Student: What surface of the target does this nanobody cover?

Tutor: It covers the beta-sheet face and adjoining loops of an RNA recognition motif from human nucleolysin TIAR, where exposed aromatic rings lie among positively charged side chains. The structures and effects discussed here are computed predictions, unverified by measurement.

Student: The target sequence is CTVYCGGIASGLTDQLMRQTFSPFGQIMEIRVFPEKGYSFVRFSTHESAAHAIVSVNGTTIEGHVVKCYWGKE

The starting nanobody is QLQLQESGPGLVKPSETLSLTCTVSGGSDSGGNYFSGWIRQPPGKGLEWIGHIFNGEITDYNPSLENRVTISVDTSKNQFSLKLSSVTAADTAVYYCAREDVDLSRKKDTEVRGQGTLVTVSS

The two are predicted to dock like this:
Amino acid sequence: CTVYCGGIASGLTDQLMRQTFSPFGQIMEIRVFPEKGYSFVRFSTHESAAHAIVSVNGTTIEGHVVKCYWGKE
Amino acid sequence: QLQLQESGPGLVKPSETLSLTCTVSGGSDSGGNYFSGWIRQPPGKGLEWIGHIFNGEITDYNPSLENRVTISVDTSKNQFSLKLSSVTAADTAVYYCAREDVDLSRKKDTEVRGQGTLVTVSS
């Protein structure tokens, strides 16, 4: 249920991640590492996380091409 | 705890491929999230991020180097490697491998870095 979202070298905030990922389902937790340019988003269901990965990976956010993949819980 | 050691040639000829290996020892890889990556510091300059691989699966590279960089893992040997093709004198630097572990349950992340190895590009 956890999504890794990386490649956002600047402008990474909790609000940005909520805006990006909320369309895919209920978010249980977001952990943002703005100095490192990545975050982890935990959804309530595996299906929401899978949809988010497919939909967001490779898109451009804040001028950066984003990488999404499965994180470990 | 975790220890990282760079290995590979210290001298590479221009136009050839720089190849380094990082061996990870001493820690336990107990199912957390982690990054294995490379950074470098050219003489008299700041640190430059080269790239990393997340959980042995997803690579992300510095866009300025993307066309010349490959990072790979060999989990059976607890190693990951860097290949940088078509090198020039601008690629002379101290190269560091790095491992970052992220523990979401403890809301903690840690970074371990090797001691660095100088690679000189010279004919």
């Amino acid at each position: 249920c956890t999504v890794y979202c990386g490649g956002i070298a600047s402008g990474l905030t909790d609000q940005l991640m909520r805006q990006t990922f909320s369309p895919f389902g209920q978010i249980m937790e977001i952990r943002v590492f703005p100095e490192k340019g990545y975050s982890f988003v935990r959804f309530s269901t595996h299906e929401s996380a899978a949809h988010a990965i497919v939909s967001v990976n490779g898109t451009t956010i804040e001028g950066h091409v984003v990488k999404c993949y499965w994180g470990k819980e | 705890q975790l220890q990282l050691q760079e290995s590979g040639p210290g001298l590479v000829k221009p136009s050839e491929t720089l190849s380094l290996t990082c061996t990870v020892s001493g820690g336990s890889d107990s199912g957390g999230n982690y990054f294995s990556g490379w950074i470098r510091q050219p003489p008299g300059k700041g640190l430059e991020w080269i790239g990393h691989i997340f959980n042995g699966e997803i690579t992300d590279y510095n866009p300025s180097l993307e066309n010349r960089v490959t990072i790979s893992v060999d989990t059976s040997k607890n190693q990951f490697s860097l290949k940088l093709s078509s090198v020039t004198a601008a690629d002379t630097a101290v190269y560091y491998c790095a491992r970052e572990d992220v523990d979401l349950s403890r809301k903690k992340d840690t970074e371990v870095r090797g001691q660095g190895t100088l690679v000189t590009v010279s004919s």

Numbering runs sequentially along each chain, without an antibody scheme. Each mutant is built on, and compared with, the best design so far. With leucine in place of Gly32 and tyrosine in place of Val102, is binding increased, decreased or unchanged?

Tutor: Predicted binding is decreased. Gly32 in CDR1 only grazes the target, while Val102 in CDR3 rests against target Phe33 and Tyr38. The mutant has no reliable pose. Crowding is plausible, but neither mutation can be singled out.

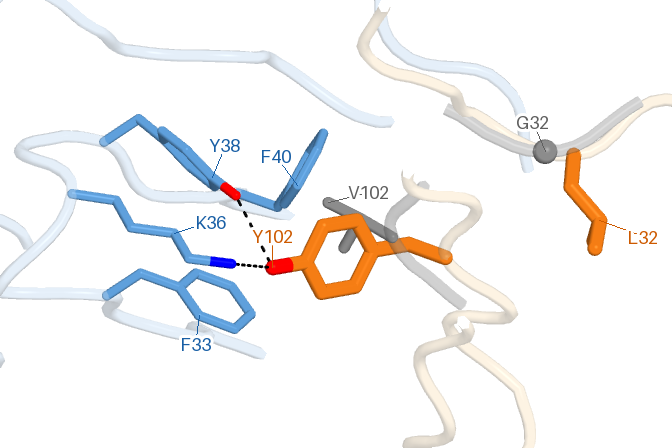
Tyrosine replacing Val102 and leucine replacing Gly32, with old side chains gray, new ones orange, and target Phe33, Lys36, Tyr38 and Phe40 blue. Here and below, any dashes link polar atoms that lie close in one sampled model; the description keeps to bonds found in a majority of the models.

Student: Does tryptophan in place of Phe54, with glutamate in place of Leu104, raise, lower or preserve binding?

Tutor: It is predicted to preserve it, and the pair is not kept. Phe54 in CDR2 meets target Tyr4, Phe40 and Gly71. In a shifted pose, tryptophan meets target Tyr4 and Tyr69 and hydrogen-bonds to the Trp70 backbone. Position 104 trades target Arg31 for Phe33, and binder Asp60 gains a salt bridge to target Lys67. Losses elsewhere apparently offset the gains.

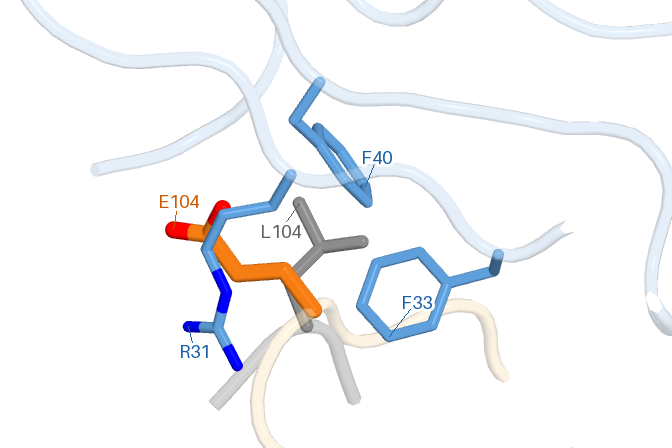
Glutamate replacing Leu104 near target Arg31, Phe33 and Phe40, with the old binder laid onto the new pose.

Student: Could glycine in place of Ser105 cost the binder some grip?

Tutor: No, the modelled grip stays about as before, and serine remains. This CDR3 serine has no steady contact to lose. Glycine brushes target Arg31, while binder Lys107 stops leaning on it.

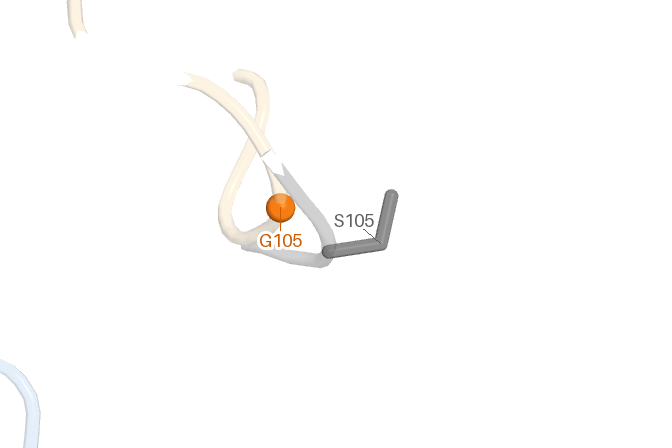
Glycine replacing Ser105, with no target residue close enough to draw.

Student: How does the mutant with aspartate in place of Asn33 and leucine in place of Phe54 compare in affinity?

Tutor: Its predicted affinity falls short, with no dependable pose. Asn33 in CDR1 lies against target Phe40 and Lys72, hydrogen-bonding to the latter's backbone. Aspartate lacks the amide donor and leucine lacks the aromatic ring, so either could be responsible.

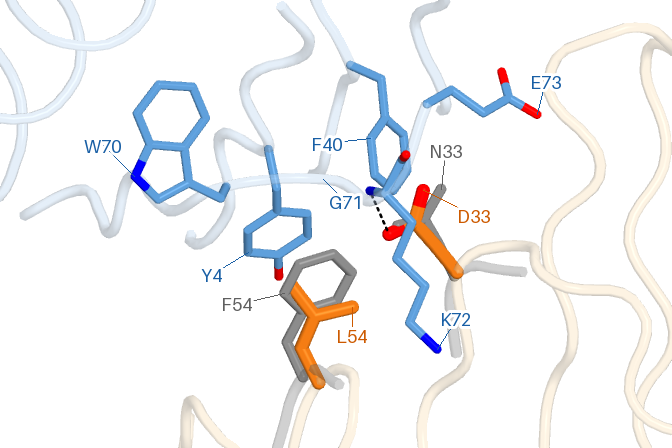
Aspartate replacing Asn33 and leucine replacing Phe54, near target Tyr4, Phe40, Gly71 and Lys72.

Student: Is glycine in place of Lys107 a downgrade?

Tutor: No, it is computed as a lateral move, and lysine stays. This CDR3 lysine lies against target Arg31, whereas glycine skims target Arg31 and Phe33. Lost packing may be balanced by removing a positive charge beside arginine.

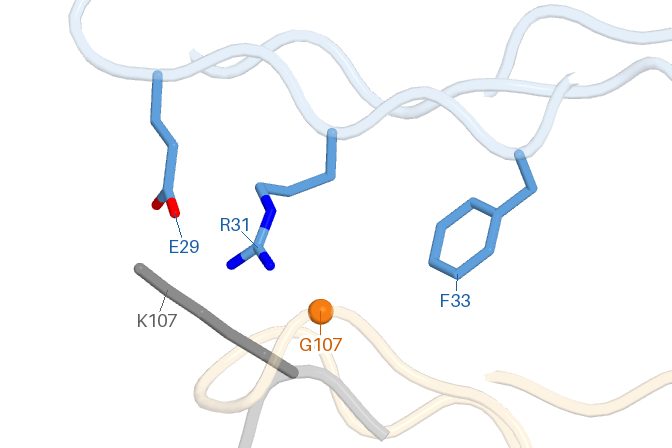
Glycine replacing Lys107, near target Glu29, Arg31 and Phe33.

Student: Would tyrosine in place of Thr59, with lysine in place of Asp60, be worth keeping?

Tutor: No, predicted binding declines sharply. Both original CDR2 residues lightly touch target Lys67. A new lysine might repel it, or tyrosine might not fit, but without a trustworthy pose the cause stays open.

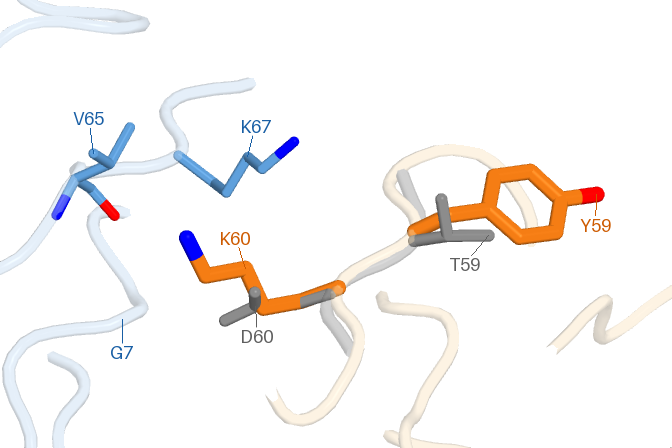
Tyrosine replacing Thr59 and lysine replacing Asp60, laid onto the earlier pose near target Gly7, Val65 and Lys67.

Student: How would you classify binding with threonine in place of Asp60 and glycine in place of Lys107?

Tutor: Increased, in the prediction, making this the best design so far. Thr60 keeps faint contact with target Gly7 and Lys67 and adds Tyr4, while Gly107 again gives up close contact with target Arg31. Glycine alone is neutral, which points to threonine or the combination, though such light contacts hardly explain the gain.

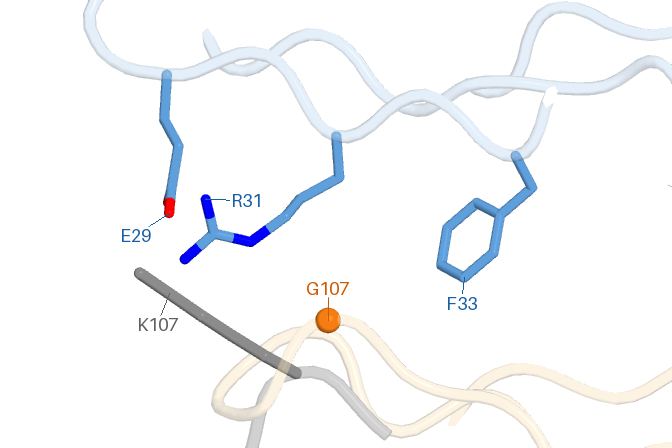
Glycine replacing Lys107, beside target Glu29, Arg31 and Phe33.

Student: Does tryptophan in place of Ile58, with methionine in place of Glu100, raise, lower or preserve binding?

Tutor: It lowers predicted binding greatly, leaving no convincing pose. Ile58 in CDR2 sits against target Lys67 and Tyr69. Glu100 in CDR3 forms a salt bridge with target Lys36 and a hydrogen bond to target Tyr38. Methionine cannot replace those polar links, and tryptophan may be too bulky.

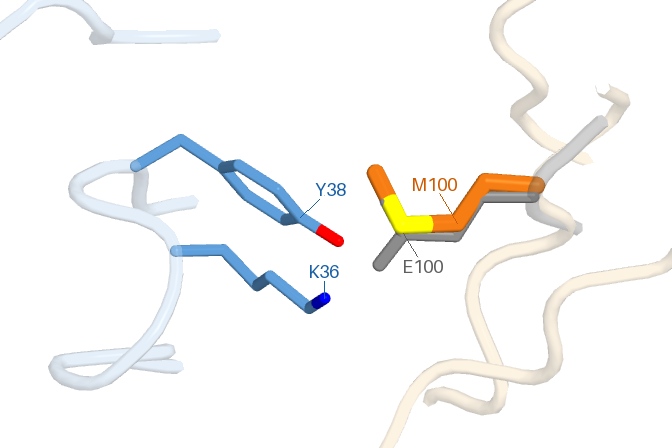
Methionine replacing Glu100, near target Lys36 and Tyr38.

Student: Could tryptophan in place of Gly31 and phenylalanine in place of Ile58 loosen the grip?

Tutor: Yes, the modelled grip loosens greatly, and the pose becomes uncertain. Gly31 in CDR1 merely brushes target Lys72. Both mutants with a ring at 58 fare badly, suggesting limited room beside target Lys67 and Tyr69, although each carries a second mutation.

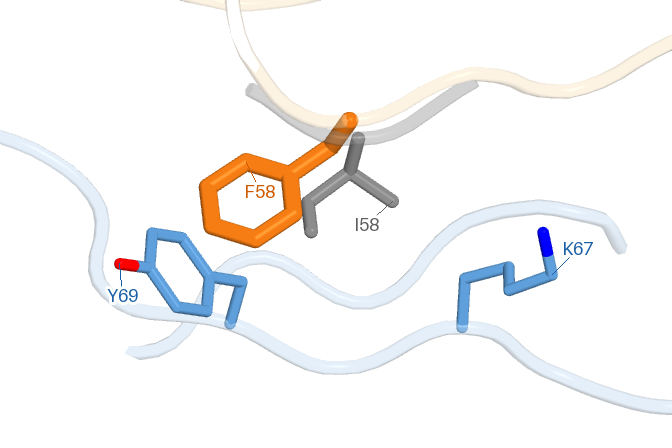
Phenylalanine replacing Ile58, laid onto the earlier pose near target Lys67 and Tyr69.

Student: How does valine in place of Phe54 compare with the best design so far?

Tutor: It falls far short in predicted affinity and cannot be placed reliably. This mutation isolates position 54. Phenylalanine spans target Tyr4, Phe40 and Gly71, and valine, though hydrophobic, probably lacks the reach and flat face to cover that patch.

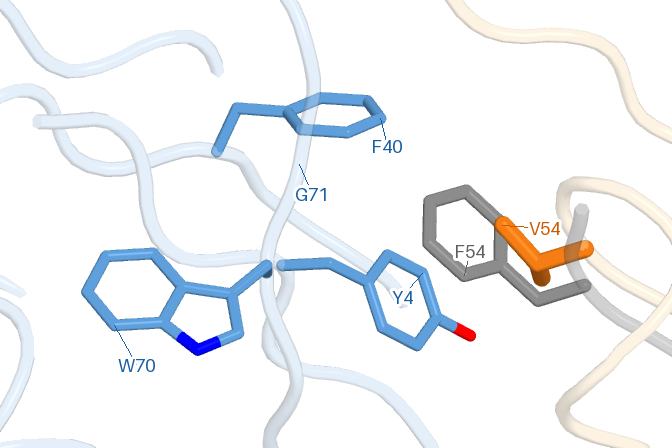
Valine replacing Phe54, near target Tyr4, Phe40, Trp70 and Gly71.

Student: Should glutamine in place of Asn55 count as a downgrade?

Tutor: No, it is a predicted upgrade and carries forward. The longer CDR2 side chain still brushes target Trp70 and Lys72 and now reaches Tyr69. Binder Phe35 gains target Phe40, and binder Phe54 exchanges target Gly71 for Tyr69, although binder Glu100 loses packing against target Tyr38. The benefit may come from the neighbouring rings settling together.

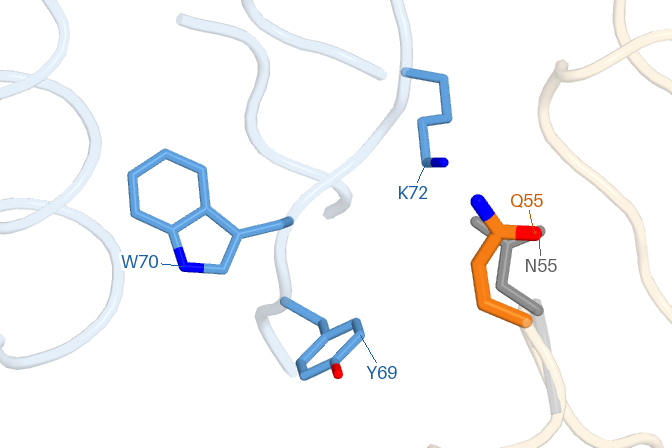
Glutamine replacing Asn55, near target Tyr69, Trp70 and Lys72.

Student: Would serine in place of Gly31 and lysine in place of Leu104 be worth adopting?

Tutor: No, computed binding declines. Serine grazes target Lys72 as glycine does. Position 104 keeps target Arg31 but swaps Phe40 for Glu73, and binder Phe35 also loses target Phe40. Poorer coverage of that ring is a plausible cause, though the mutations are not separated.

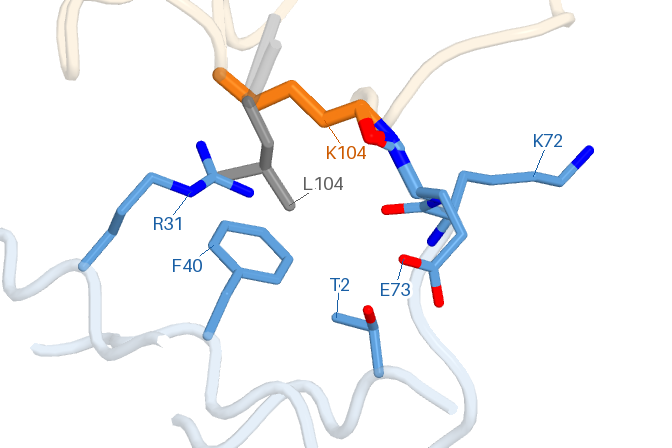
Lysine replacing Leu104, near target Arg31, Phe40 and Glu73.

Student: With tyrosine in place of Phe35, is binding increased, decreased or unchanged?

Tutor: Greatly decreased, by prediction, with no reliable pose. Phe35 in CDR1 nestles among target Tyr4, Tyr38 and Phe40. Tyrosine adds only a hydroxyl, so this site probably lacks the room or a hydrogen-bond partner for it.

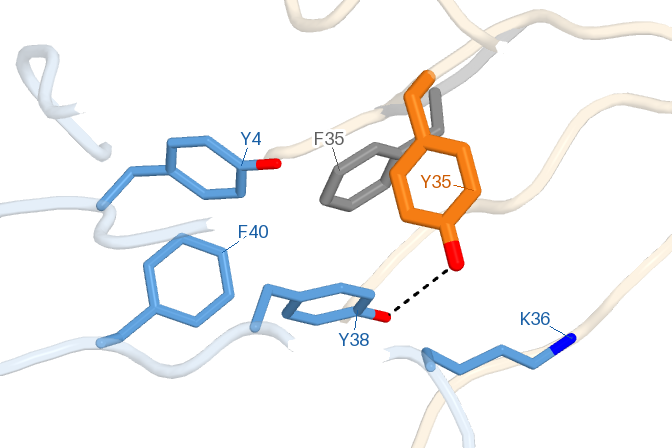
Tyrosine replacing Phe35, near target Tyr4, Lys36, Tyr38 and Phe40.

Student: Does methionine in place of Glu111 raise, lower or preserve binding?

Tutor: It is expected to preserve it, and glutamate stays. Neither side chain makes steady target contact from this CDR3 position, which probably explains the indifference.

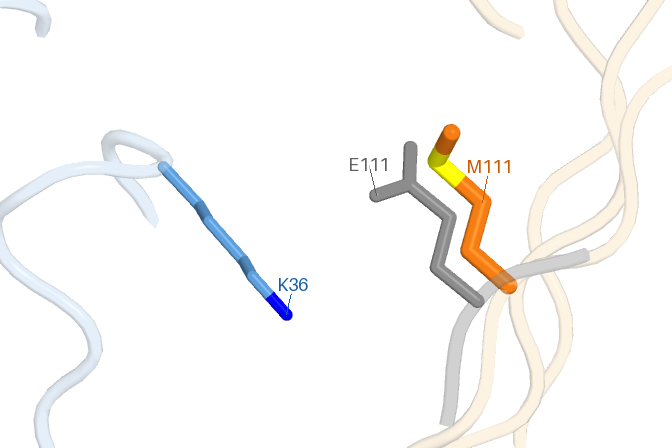
Methionine replacing Glu111, near target Lys36.

Student: Could serine in place of Asp109 cost some grip?

Tutor: No, the predicted grip tightens, and serine is kept. Aspartate here just brushes target Lys36, while serine also skims target Phe33 and Tyr38. Binder Glu100 regains packing against target Tyr38, and the binder's Ser105 backbone hydrogen-bonds to target Arg31, though binder Phe35 loses target Phe40. A smaller, neutral residue may let CDR3 settle better.

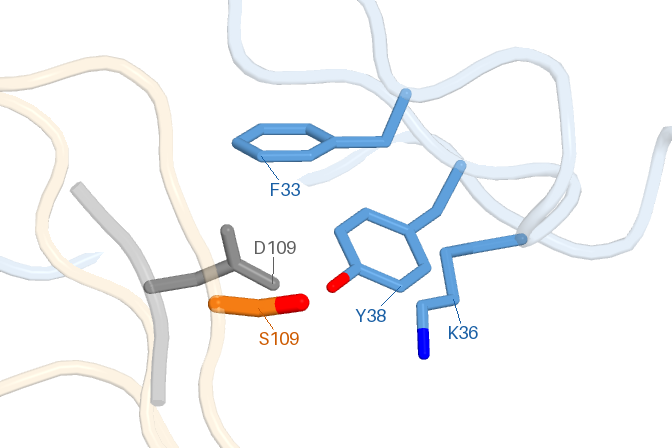
Serine replacing Asp109, near target Phe33, Lys36 and Tyr38.

Student: How does affinity compare with valine in place of both Ile58 and Gly107?

Tutor: This mutant is predicted to outperform the best design so far and replaces it. Val58 retains the contacts with target Lys67 and Tyr69. Val107 rests against target Arg31 and Phe33, which glycine only skims, although binder Leu104 and Ser105 lose backbone hydrogen bonds to that arginine. Uncharged packing at 107 may help, but either valine could contribute.

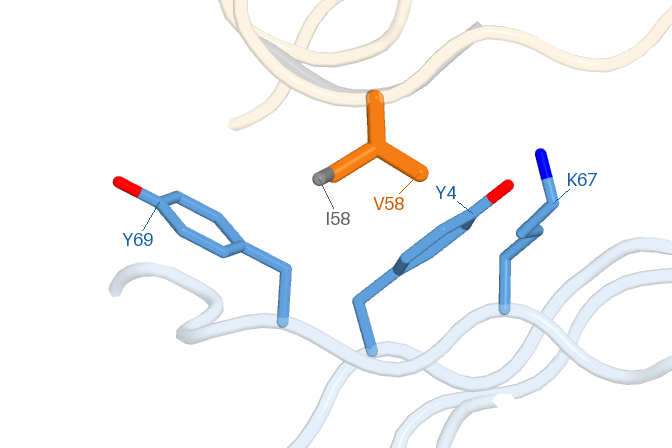
Valine replacing Ile58, near target Tyr4, Lys67 and Tyr69.

Student: Is proline in place of Thr59 a downgrade?

Tutor: No, it is modelled as essentially a lateral move, so threonine remains. Both residues hydrogen-bond to target Lys67 through their backbone, which may be why this side-chain swap matters little.

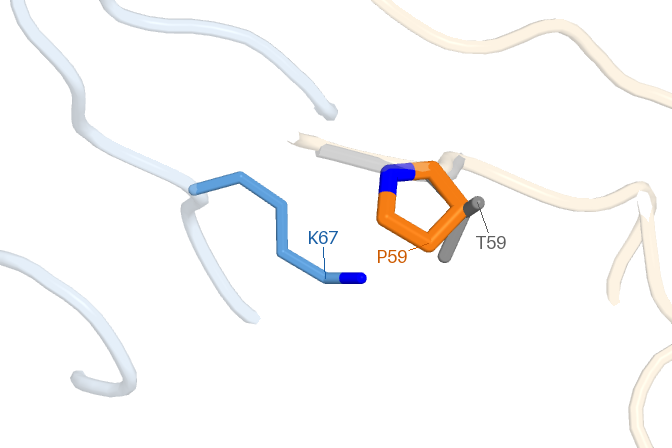
Proline replacing Thr59, near target Lys67.

Student: Would aspartate in place of Glu57 be worth keeping?

Tutor: No, predicted binding declines. Both acids lie against target Tyr69 from CDR2, but with aspartate, binder Phe54 loses its contact with that ring. The charge is unchanged, so glutamate's extra length probably supports the local packing.

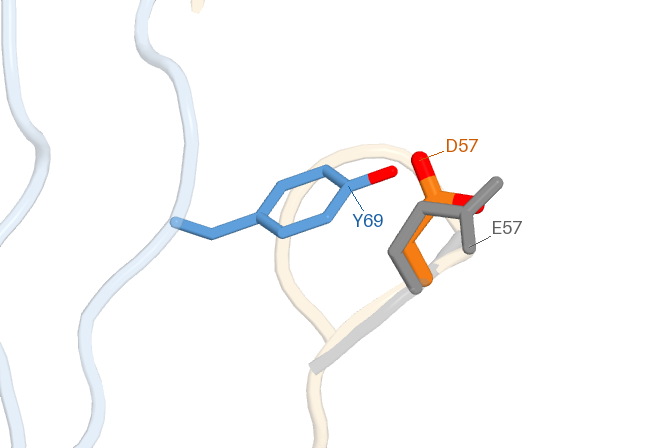
Aspartate replacing Glu57, near target Tyr69.

Student: Which design is best overall?

Tutor: The one carrying Gln55, Val58, Thr60, Val107 and Ser109. It is predicted to bind far better than the start, with a confidently modelled interface.

Its sequence is QLQLQESGPGLVKPSETLSLTCTVSGGSDSGGNYFSGWIRQPPGKGLEWIGHIFQGEVTTYNPSLENRVTISVDTSKNQFSLKLSSVTAADTAVYYCAREDVDLSRVKSTEVRGQGTLVTVSS

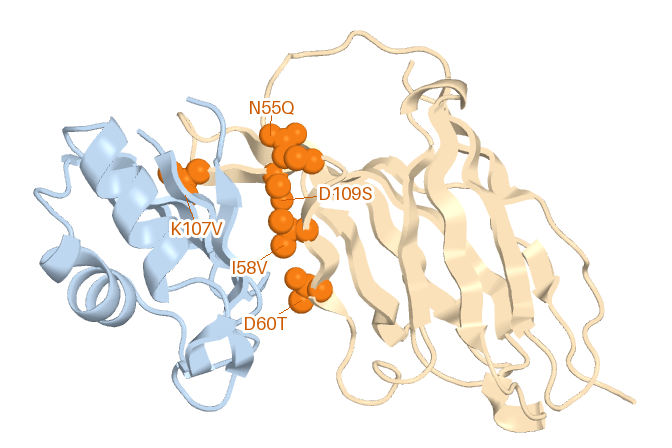
The whole final complex, with the target pale blue, the binder pale orange and side chains that differ from the start as orange spheres.

Student: What does this target want from a binder?

Tutor: The predictions favor nonpolar rings against its aromatic face: binder Phe35 on target Tyr4 and Tyr38, and binder Phe54 on target Tyr4, Phe40 and Tyr69. Around them, they favor modest aliphatic side chains, with binder Val58 on target Lys67 and Tyr69, and binder Val102, Leu104 and Val107 covering target Arg31, Phe33, Tyr38 and Phe40.

The favored design keeps polar links from binder Asn33 to the target's Lys72 backbone and from binder Glu100 to target Lys36 and Tyr38. At the binder's rim, the longer glutamine and glutamate suit 55 and 57, and small neutral residues suit 60 and 109.

The predictions argue most clearly against a hydroxyl on the ring at 35, valine at 54 and a shorter acid at 57. Rings at 58 or 102 and lysine at 60 or 104 also look unfavorable, though that evidence comes only from paired mutations.